Side-chain preferences at an antibody interface with YukD

A phenylalanine ends the target sequence, and its aromatic ring lies in the middle of the binding site, within reach of both antibody chains. Hydrophobic strand residues surround it, and a loop rich in aspartate runs nearby. The target is YukD, a protein of the WXG100 secretion system (Wss) from Butyrivibrio, and the binder is an antibody Fv.

Target sequence: MILVDLQVVSLDRHYQFSLDESKTVFELITEIKDILCQKEQCEMMGDDDDLMLCSVSQNRILEKGKTLSQQGVRSAERLLLF

Starting design: VH: QVQLVQSGAEVKKPGSSVKVSCKASGGNFSNLVISWVRQAPGQGLEWMGWILPLIGLTNYAQKFQGRVIITADESSNTAYMELNSLKSEDTAVYYCAKLKPKEGKGGIKLGYVALDIWGQGTMVTVSS VL: DIVLTQTPLSLPVSLGDQASISCRSSQSVVNKYVSNDVHWYLQKPGQSPKLLIYKTSNRESGVPDRFSGSGSGTDFTLKISRVEAEDLGVYFCSQGGKNPRTTFGAGTKLELK

Computed backbone of the complex, before any changes:
Amino acid sequence: MILVDLQVVSLDRHYQFSLDESKTVFELITEIKDILCQKEQCEMMGDDDDLMLCSVSQNRILEKGKTLSQQGVRSAERLLLF
Amino acid sequence: QVQLVQSGAEVKKPGSSVKVSCKASGGNFSNLVISWVRQAPGQGLEWMGWILPLIGLTNYAQKFQGRVIITADESSNTAYMELNSLKSEDTAVYYCAKLKPKEGKGGIKLGYVALDIWGQGTMVTVSS
Amino acid sequence: DIVLTQTPLSLPVSLGDQASISCRSSQSVVNKYVSNDVHWYLQKPGQSPKLLIYKTSNRESGVPDRFSGSGSGTDFTLKISRVEAEDLGVYFCSQGGKNPRTTFGAGTKLELK
Repeated sequence: MILVDLQVVSLDRHYQFSLDESKTVFELITEIKDILCQKEQCEMMGDDDDLMLCSVSQNRILEKGKTLSQQGVRSAERLLLF
Repeated sequence: QVQLVQSGAEVKKPGSSVKVSCKASGGNFSNLVISWVRQAPGQGLEWMGWILPLIGLTNYAQKFQGRVIITADESSNTAYMELNSLKSEDTAVYYCAKLKPKEGKGGIKLGYVALDIWGQGTMVTVSS
Repeated sequence: DIVLTQTPLSLPVSLGDQASISCRSSQSVVNKYVSNDVHWYLQKPGQSPKLLIYKTSNRESGVPDRFSGSGSGTDFTLKISRVEAEDLGVYFCSQGGKNPRTTFGAGTKLELK
């Protein structure tokens, strides 16, 4: 588990997440979306979308088929969901 | 409502470069995703790339990779598209447009879907 | 990469006609993470494109209810129940946004007979 600052661009909000760095980015985006939708009482759970997880320090889109660990993401990093 | 206003028409020689500006107003520039789309005379629309100004993250169409540079200046709420090594086939109207925030029930927006606000276009003519 | 094929390329109409424009995608999914959806734009002569329909069937704010979109998989349709003079122009279908990149159909010109 690593602690990250997640900035959600479309909401203009920051969240603290504890993420399993051994899960793929696709699995993590799904979990984050579900938590955010529950928290904000939104119905976007299960909708198709093209959300992307980005590393601010690496200035790149993280590959959905790889884990955070495989892509060098560490605790206390800033991630961006958009 | 966001508005996008572009710089004026340009006439260029082959081999030169052009830099088109796109000034945003009426919204939060850091939340925008700005795309660039061109249209040759009498032709369809061709996507060139986008920028997320918040962190300067860009994504380019493969056709333009290596020739296009998309940048943003948050202090002036302005995005730029620079196209290098111009050829006559680069003669086109160049548009900036922003992605529409995706909506969910309850008004919560996660992600982006389509190009909802377009600039007025900038004609770039490349001729010898 | 996804190819969008619009038919017809030219659609002559009389005012008051119903019009139907087809957009066919080369794939039913964008990638293994995202299902295909289309958006529709109208470009009137001398103007920028304007968003009409997003995500297949959602009308953008200010778009009259005579415009409707439908479809799924590879086949998508824009319908105009009663064509008005202000509807004339070139209609583009499109897919994508930021991941993957945006692609456009070649356009359908809606014009008077």

All structures and binding effects here are computed rather than measured, and they may be mistaken. Numbering runs sequentially along each chain and follows no antibody scheme. Binder residues are labelled heavy or light, and all others belong to the target. Each variant makes one swap in the baseline, the best design up to that point.

In the starting model, heavy Trp50, Leu52, Leu54, Ile55 and Leu57, all in CDR-H2, cover a patch formed by target Val9, Met52, Val56, Ile61, Leu80 and Phe82. CDR-H3 hydrogen-bonds through its backbone to target Ser10 and extends toward Glu40 and Cys42. The light chain meets target Phe26, Lys64 and the acidic loop at Asp48 and Asp50.

(1) Swapping heavy lysine 102 to glutamine, in CDR-H3, is likely a wash. The lysine only grazes target Asp47, Asp48 and Asp49, and the glutamine is just as tenuously placed against Met45. With no salt bridge to break, removing the charge seems to cost little. The starting design remains the baseline.

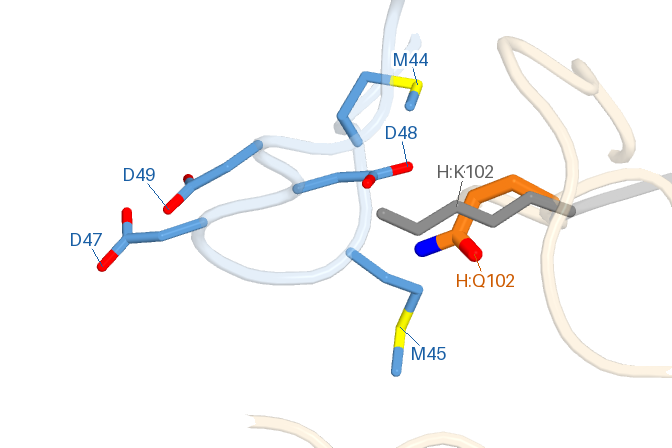
Heavy lysine 102 (gray, the old side chain) to glutamine (orange, the new), with target Met45, Asp47, Asp48 and Asp49 in blue. The close-ups each come from a single predicted structure, whose polar contacts are dashed; the description keeps to bonds found in a majority of the models.

(2) With heavy glycine 104 changed to leucine, also in CDR-H3, predicted binding improves. Glycine scarcely reaches target Met44, whereas leucine rests against it, although heavy Leu110 loses its contact with target Leu11. The gain plausibly comes from placing a nonpolar side chain beside a nonpolar part of the target, and perhaps from making the loop less flexible. Heavy Leu104 is carried forward.

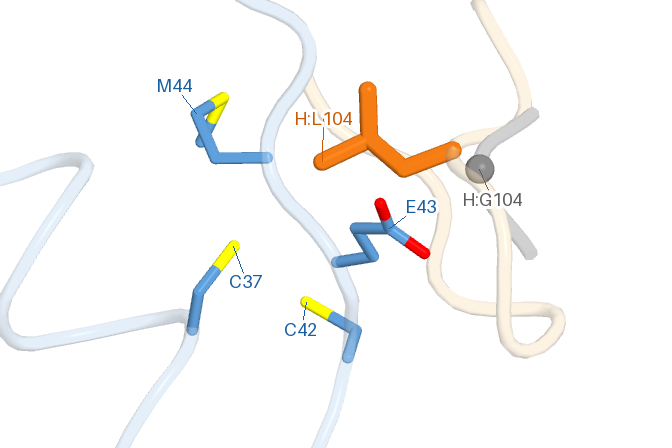
Heavy glycine 104 to leucine, with target Cys37, Cys42, Glu43 and Met44.

(3) The variant taking heavy proline 101 to leucine is predicted to bind about as well as the baseline. This CDR-H3 proline has no lasting contact with the target, while leucine lies against Ser10. Target Asp50 gains a salt bridge from heavy Lys102 and contacts with heavy Val113 and light Lys55. In exchange, Ser10 loses its hydrogen bond with heavy Gly111 and its packing with heavy Tyr112, and Asp48 loses its hydrogen bond with light Ser35. Gains and losses appear to cancel, and proline stays.

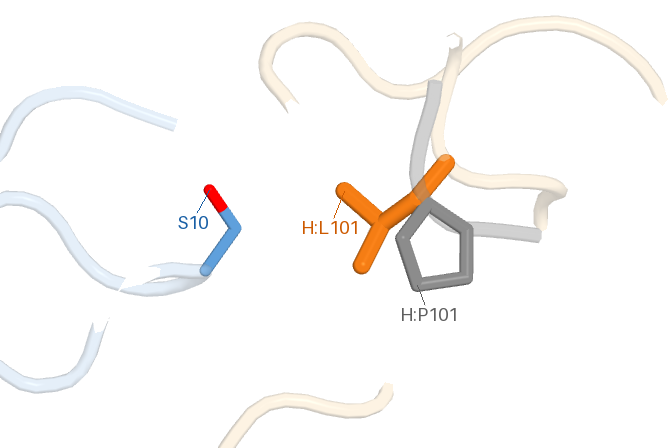
Heavy proline 101 to leucine, with target Ser10.

(4) Changing heavy isoleucine 55 to lysine, in CDR-H2, is likely a setback. Both side chains lie against target Val56 and Leu80, so the contacts alone do not explain the difference. A reasonable inference is that these hydrocarbon neighbours restrict the lysine's access to water while offering its charge no partner. Isoleucine is retained.

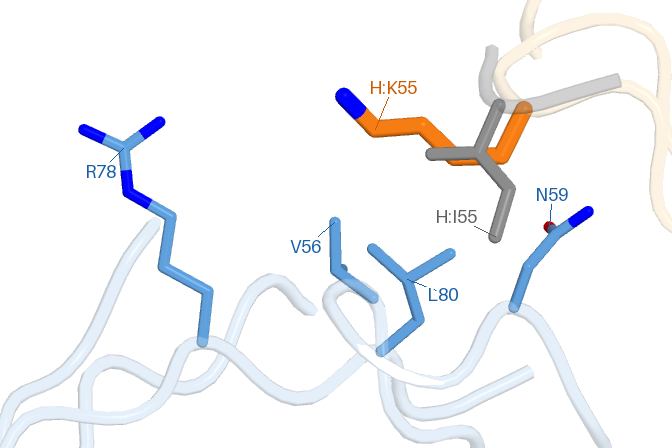
Heavy isoleucine 55 to lysine, with target Val56, Asn59, Arg78 and Leu80.

(5) When heavy leucine 52 is swapped to glutamate, modelled binding worsens sharply. The leucine, in the same CDR-H2 cluster, sits against target Val9 and Phe82. Glutamate keeps Phe82 but trades Val9 for Leu80. Meanwhile heavy Leu54 reaches target Gln7, and light Ser35 loses its hydrogen bond to target Asp48. The probable cost is that of stripping water from a carboxylate to set it among nonpolar side chains. The swap is discarded.

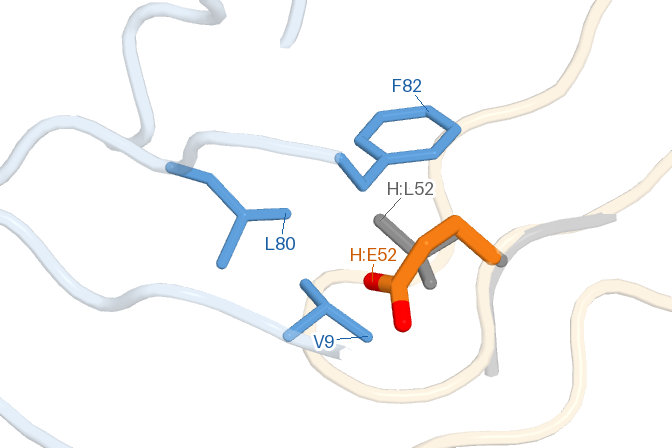
Heavy leucine 52 to glutamate, with target Val9, Leu80 and Phe82.

(6) The variant changing light proline 100 to arginine, in CDR-L3, is predicted to be a better binder than the baseline. Proline makes no sustained contact. Arginine forms a salt bridge with target Asp50, hydrogen-bonds to the backbones of Asp50 and Phe82, and lies along Met52. Its long, positively charged side chain seems well suited to the place where the acidic loop meets the hydrophobic patch. It partly takes over from light Lys98, which gives up Met52 and the Asp50 backbone. Light Asn99 also gains target Ile61, while heavy Val33 leaves Phe82. Light Arg100 joins heavy Leu104 in the baseline.

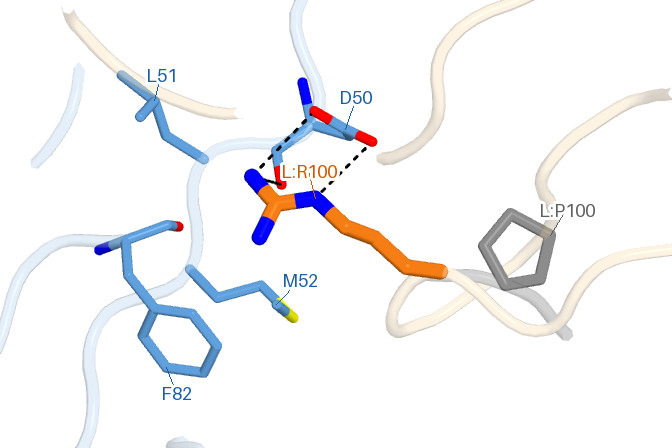
Light proline 100 to arginine, with target Asp50, Leu51, Met52 and Phe82.

(7) Swapping heavy leucine 104 to tryptophan is expected to make little difference. In the current baseline the leucine only brushes target Cys37, Cys42, Glu43 and Met45. The larger indole ring settles against Lys33 and Met45, and heavy Leu110 picks up target Leu36. The added contact brings no clear advantage, suggesting that bulk beyond leucine is tolerated but unnecessary. Leucine stays.

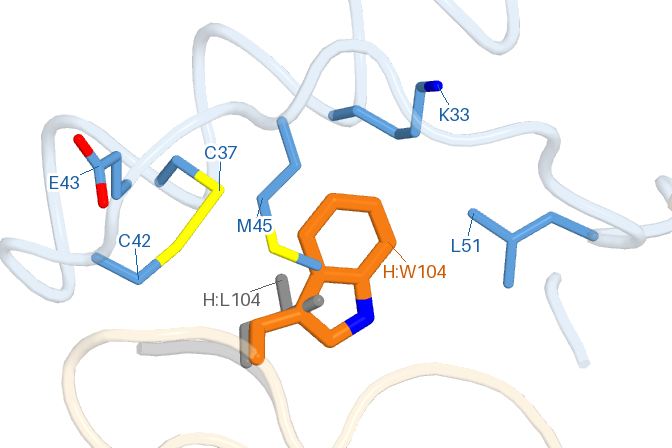
Heavy leucine 104 to tryptophan, with target Lys33, Cys37, Cys42, Glu43 and Met45.

(8) With heavy tyrosine 112 changed to leucine, in CDR-H3, predicted binding holds. Tyrosine hydrogen-bonds to the backbone of target Ser10 and presses against Ser10 and Phe82, whereas leucine merely skims Asp50 and Phe82. Heavy Gly111 also loses its bond to Ser10. Compensation may come from CDR-H1, where heavy Asn31 bonds to the backbone of target Val9 and heavy Val33 returns to Phe82. The baseline keeps tyrosine.

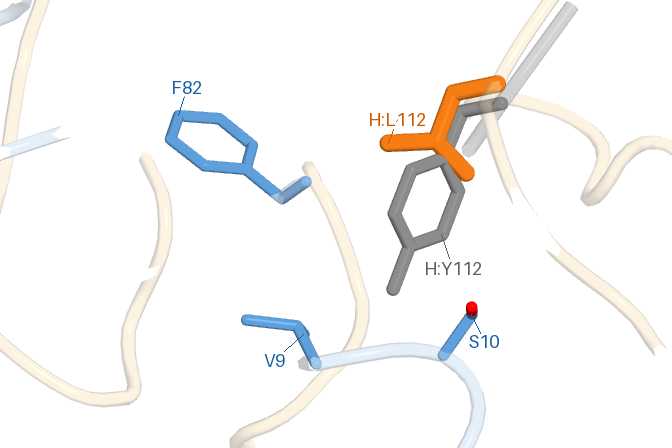
Heavy tyrosine 112 to leucine, with target Val9, Ser10 and Phe82.

(9) The variant taking heavy leucine 52 to phenylalanine is modelled as a worse binder than the baseline. Leucine at this stage contacts target Phe82, and phenylalanine touches both Phe82 and Val9. Its neighbours fare less well, as heavy Leu54 loses target Leu80 and heavy Ile55 loses target Val56. The ring may be too bulky to let the rest of CDR-H2 sit closely. Together with the glutamate result, this suggests that the position is sensitive to shape as well as polarity. Leucine is retained.

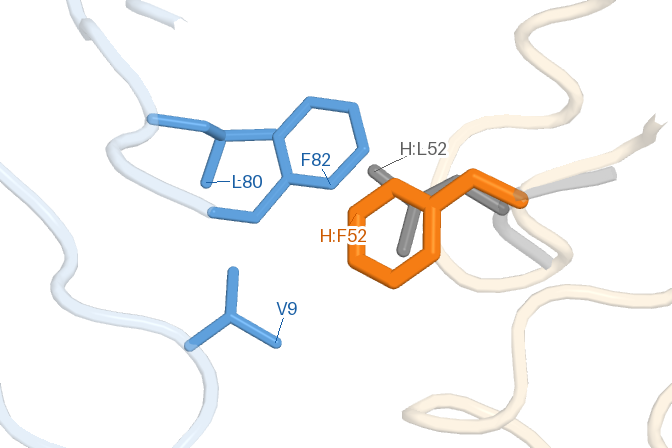
Heavy leucine 52 to phenylalanine, with target Val9, Leu80 and Phe82.

(10) Changing heavy tyrosine 112 to phenylalanine is likely neutral. Removing the hydroxyl ends the hydrogen bond to the backbone of target Ser10, but the ring still meets Ser10 and Phe82 and now reaches Val9. New hydrogen bonds join heavy Asn31 to target Asp12 and the heavy Leu110 backbone to Ser10. As in the leucine variant, the tyrosine's bond appears replaceable. The baseline is unchanged.

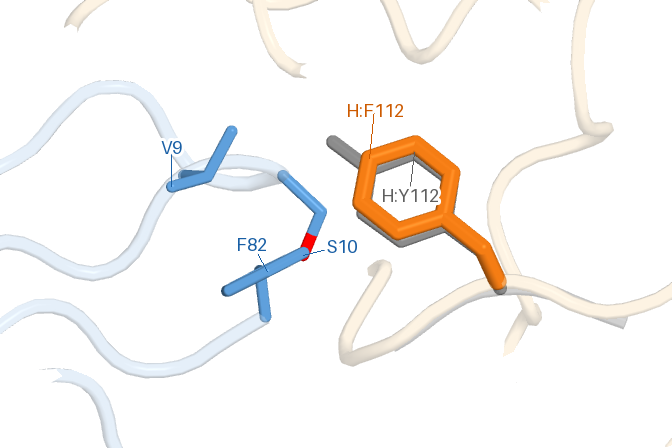
Heavy tyrosine 112 to phenylalanine, with target Val9, Ser10 and Phe82.

(11) On swapping heavy glutamate 103 to tyrosine, computed binding stays about level. Neither residue engages the target consistently from this CDR-H3 position, which probably explains why so different a side chain matters so little. Elsewhere, heavy Leu104 and Lys109 settle against target Cys42 and Ser10 respectively, and heavy Ile55 parts from target Val56. Glutamate remains.

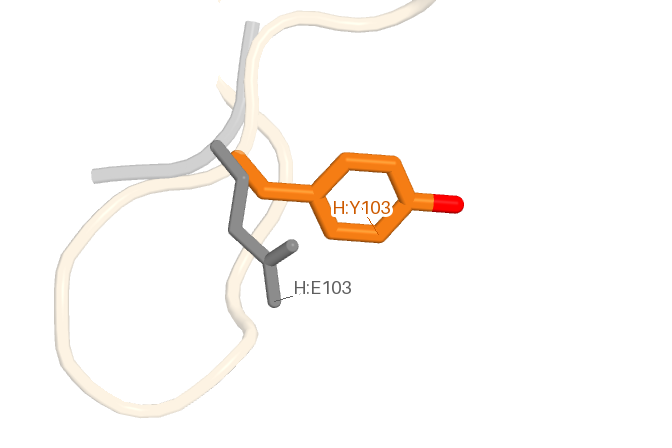
Heavy glutamate 103 to tyrosine, with no target residue near enough to be drawn.

(12) The variant changing heavy serine 30 to threonine, in CDR-H1, is expected to bind much as the baseline does. Both small hydroxyl residues make only glancing contact with target Val9, so the extra methyl group apparently finds little to cover. Heavy Ile55 gains a backbone hydrogen bond to target Asn59 and loses its contact with Val56. The swap is not kept.

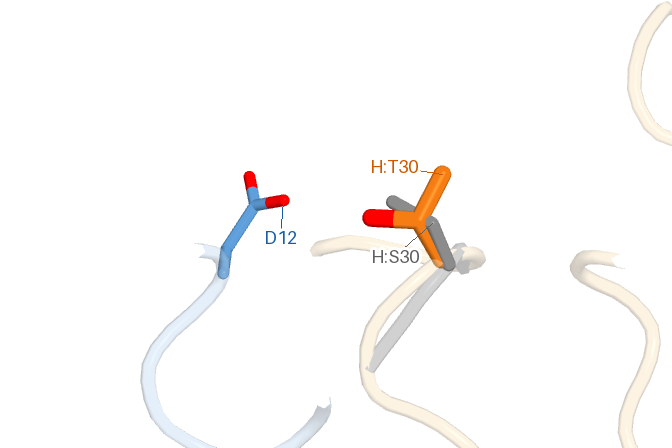
Heavy serine 30 to threonine, with target Asp12.

(13) Swapping light tyrosine 33 to arginine, in CDR-L1, is likely a wash. Tyrosine lies against target Phe26 and Lys64, and its backbone hydrogen-bonds to Lys64. Arginine preserves only the Phe26 contact. The interaction with Lys64 therefore seems to contribute little, though the value of Phe26 remains untested. Tyrosine stays.

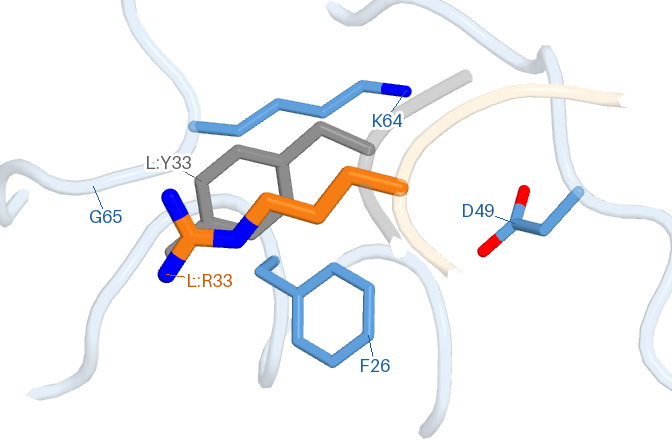
Light tyrosine 33 to arginine, with target Phe26, Asp49, Lys64 and Gly65.

(14) With light lysine 55 changed to serine, in CDR-L2, predicted binding holds. The lysine sits at the fringe of target Asp48, and the shorter serine has no stable contact at all. As at heavy position 102, a positive charge that is merely near the acidic loop appears dispensable. The baseline stands.

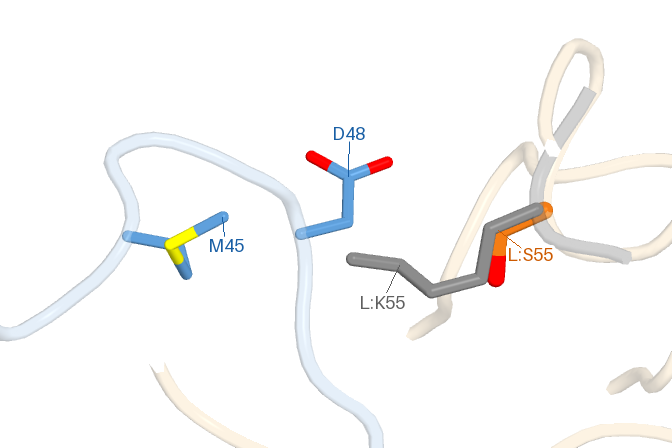
Light lysine 55 to serine, with target Met45 and Asp48.

(15) The variant taking heavy leucine 104 to isoleucine is predicted to be about as good a binder as the baseline. Isoleucine replaces the leucine's faint contacts around target Cys37, Cys42, Glu43 and Met45 with a firmer one at Cys42. Leucine, tryptophan and isoleucine thus perform alike, which suggests that having a hydrophobic side chain here matters more than its exact shape or partner. Leucine is kept.

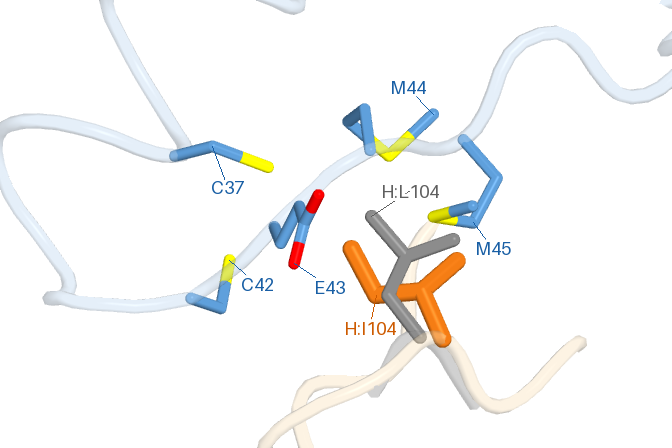
Heavy leucine 104 to isoleucine, with target Cys37, Cys42, Glu43, Met44 and Met45.

(16) Changing heavy glycine 111 to methionine, in CDR-H3, is likely a setback. The glycine backbone hydrogen-bonds to target Ser10. Methionine gives up that bond and leans on Asp48 and Leu51, while light Lys55 gains a salt bridge to Asp48. The missing bond is an incomplete explanation, since variants 3 and 8 also lose it without a clear penalty. The loop may depend on the small size of glycine or on the backbone angles it permits. Glycine is retained.

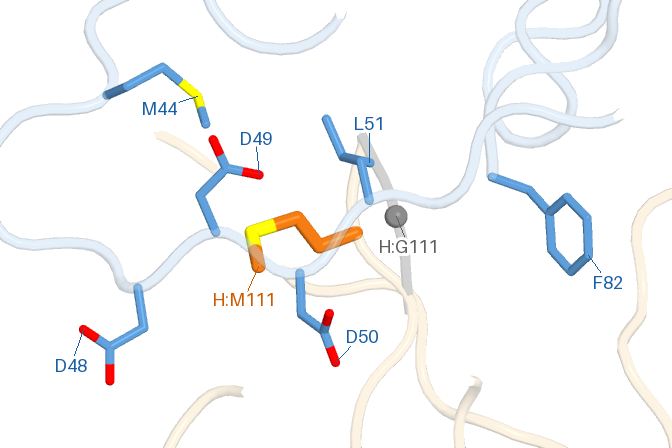
Heavy glycine 111 to methionine, with target Met44, Asp48, Asp50, Leu51 and Phe82.

(17) When heavy isoleucine 108 is swapped to lysine, modelled binding is essentially unchanged. This CDR-H3 isoleucine rests on target Glu40 and Cys42. Lysine keeps both, reaches Leu11 and forms a salt bridge with Glu40, while heavy Leu104 closes onto Cys42. Unlike the lysine at heavy position 55, this one has an acidic partner, which may just repay the cost of drawing its charge out of water. Isoleucine stays.

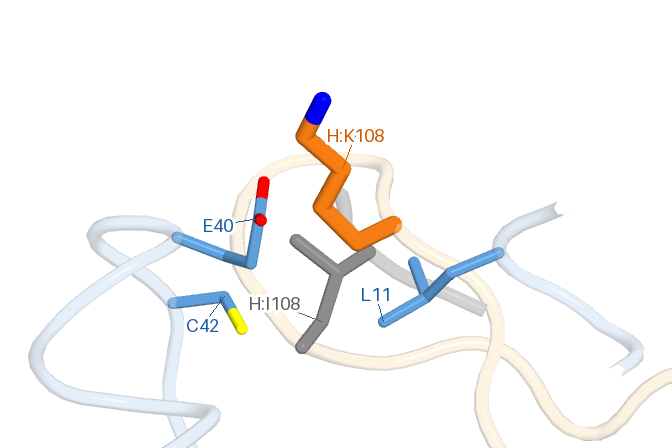
Heavy isoleucine 108 to lysine, with target Leu11, Glu40 and Cys42.

The best design overall carries two swaps, heavy glycine 104 to leucine and light proline 100 to arginine. It is predicted to bind far better than the starting design, and its interface is modelled with confidence.

Final design: VH: QVQLVQSGAEVKKPGSSVKVSCKASGGNFSNLVISWVRQAPGQGLEWMGWILPLIGLTNYAQKFQGRVIITADESSNTAYMELNSLKSEDTAVYYCAKLKPKELKGGIKLGYVALDIWGQGTMVTVSS VL: DIVLTQTPLSLPVSLGDQASISCRSSQSVVNKYVSNDVHWYLQKPGQSPKLLIYKTSNRESGVPDRFSGSGSGTDFTLKISRVEAEDLGVYFCSQGGKNRRTTFGAGTKLELK

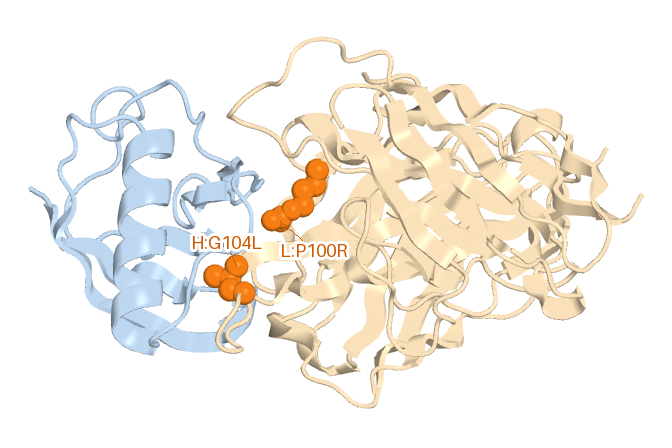
The whole final complex, with the target in pale blue, the binder in pale orange, and the changed side chains, heavy Leu104 and light Arg100, as orange spheres.

The predictions favor a binder that covers target Phe82 and the neighbouring strands with closely fitted nonpolar side chains. Heavy Trp50, Leu52, Leu54, Ile55 and Leu57 provide this cover, and at the two positions tested, heavy 52 and 55, the aliphatic residues do best. At the acidic edge of the patch, the models favor arginine at light position 100, where it can pair with target Asp50 and bond to the target backbone. In CDR-H3 they prefer a hydrophobic residue at heavy position 104, with leucine, isoleucine and tryptophan serving about equally, and glycine at heavy position 111.

The changes to avoid, on these predictions, are unpaired charge in the CDR-H2 cluster, above all glutamate at heavy position 52, a bulky ring at that same position, and a long side chain in place of heavy Gly111. Heavy positions 30, 101, 102, 103, 108 and 112 and light positions 33 and 55 tolerate the swaps tried without clear benefit. Additional contacts, even salt bridges, do not reliably improve predicted binding. Both gains arise where a residue making little or no contact gives way to a side chain that matches the chemistry of the target surface facing it.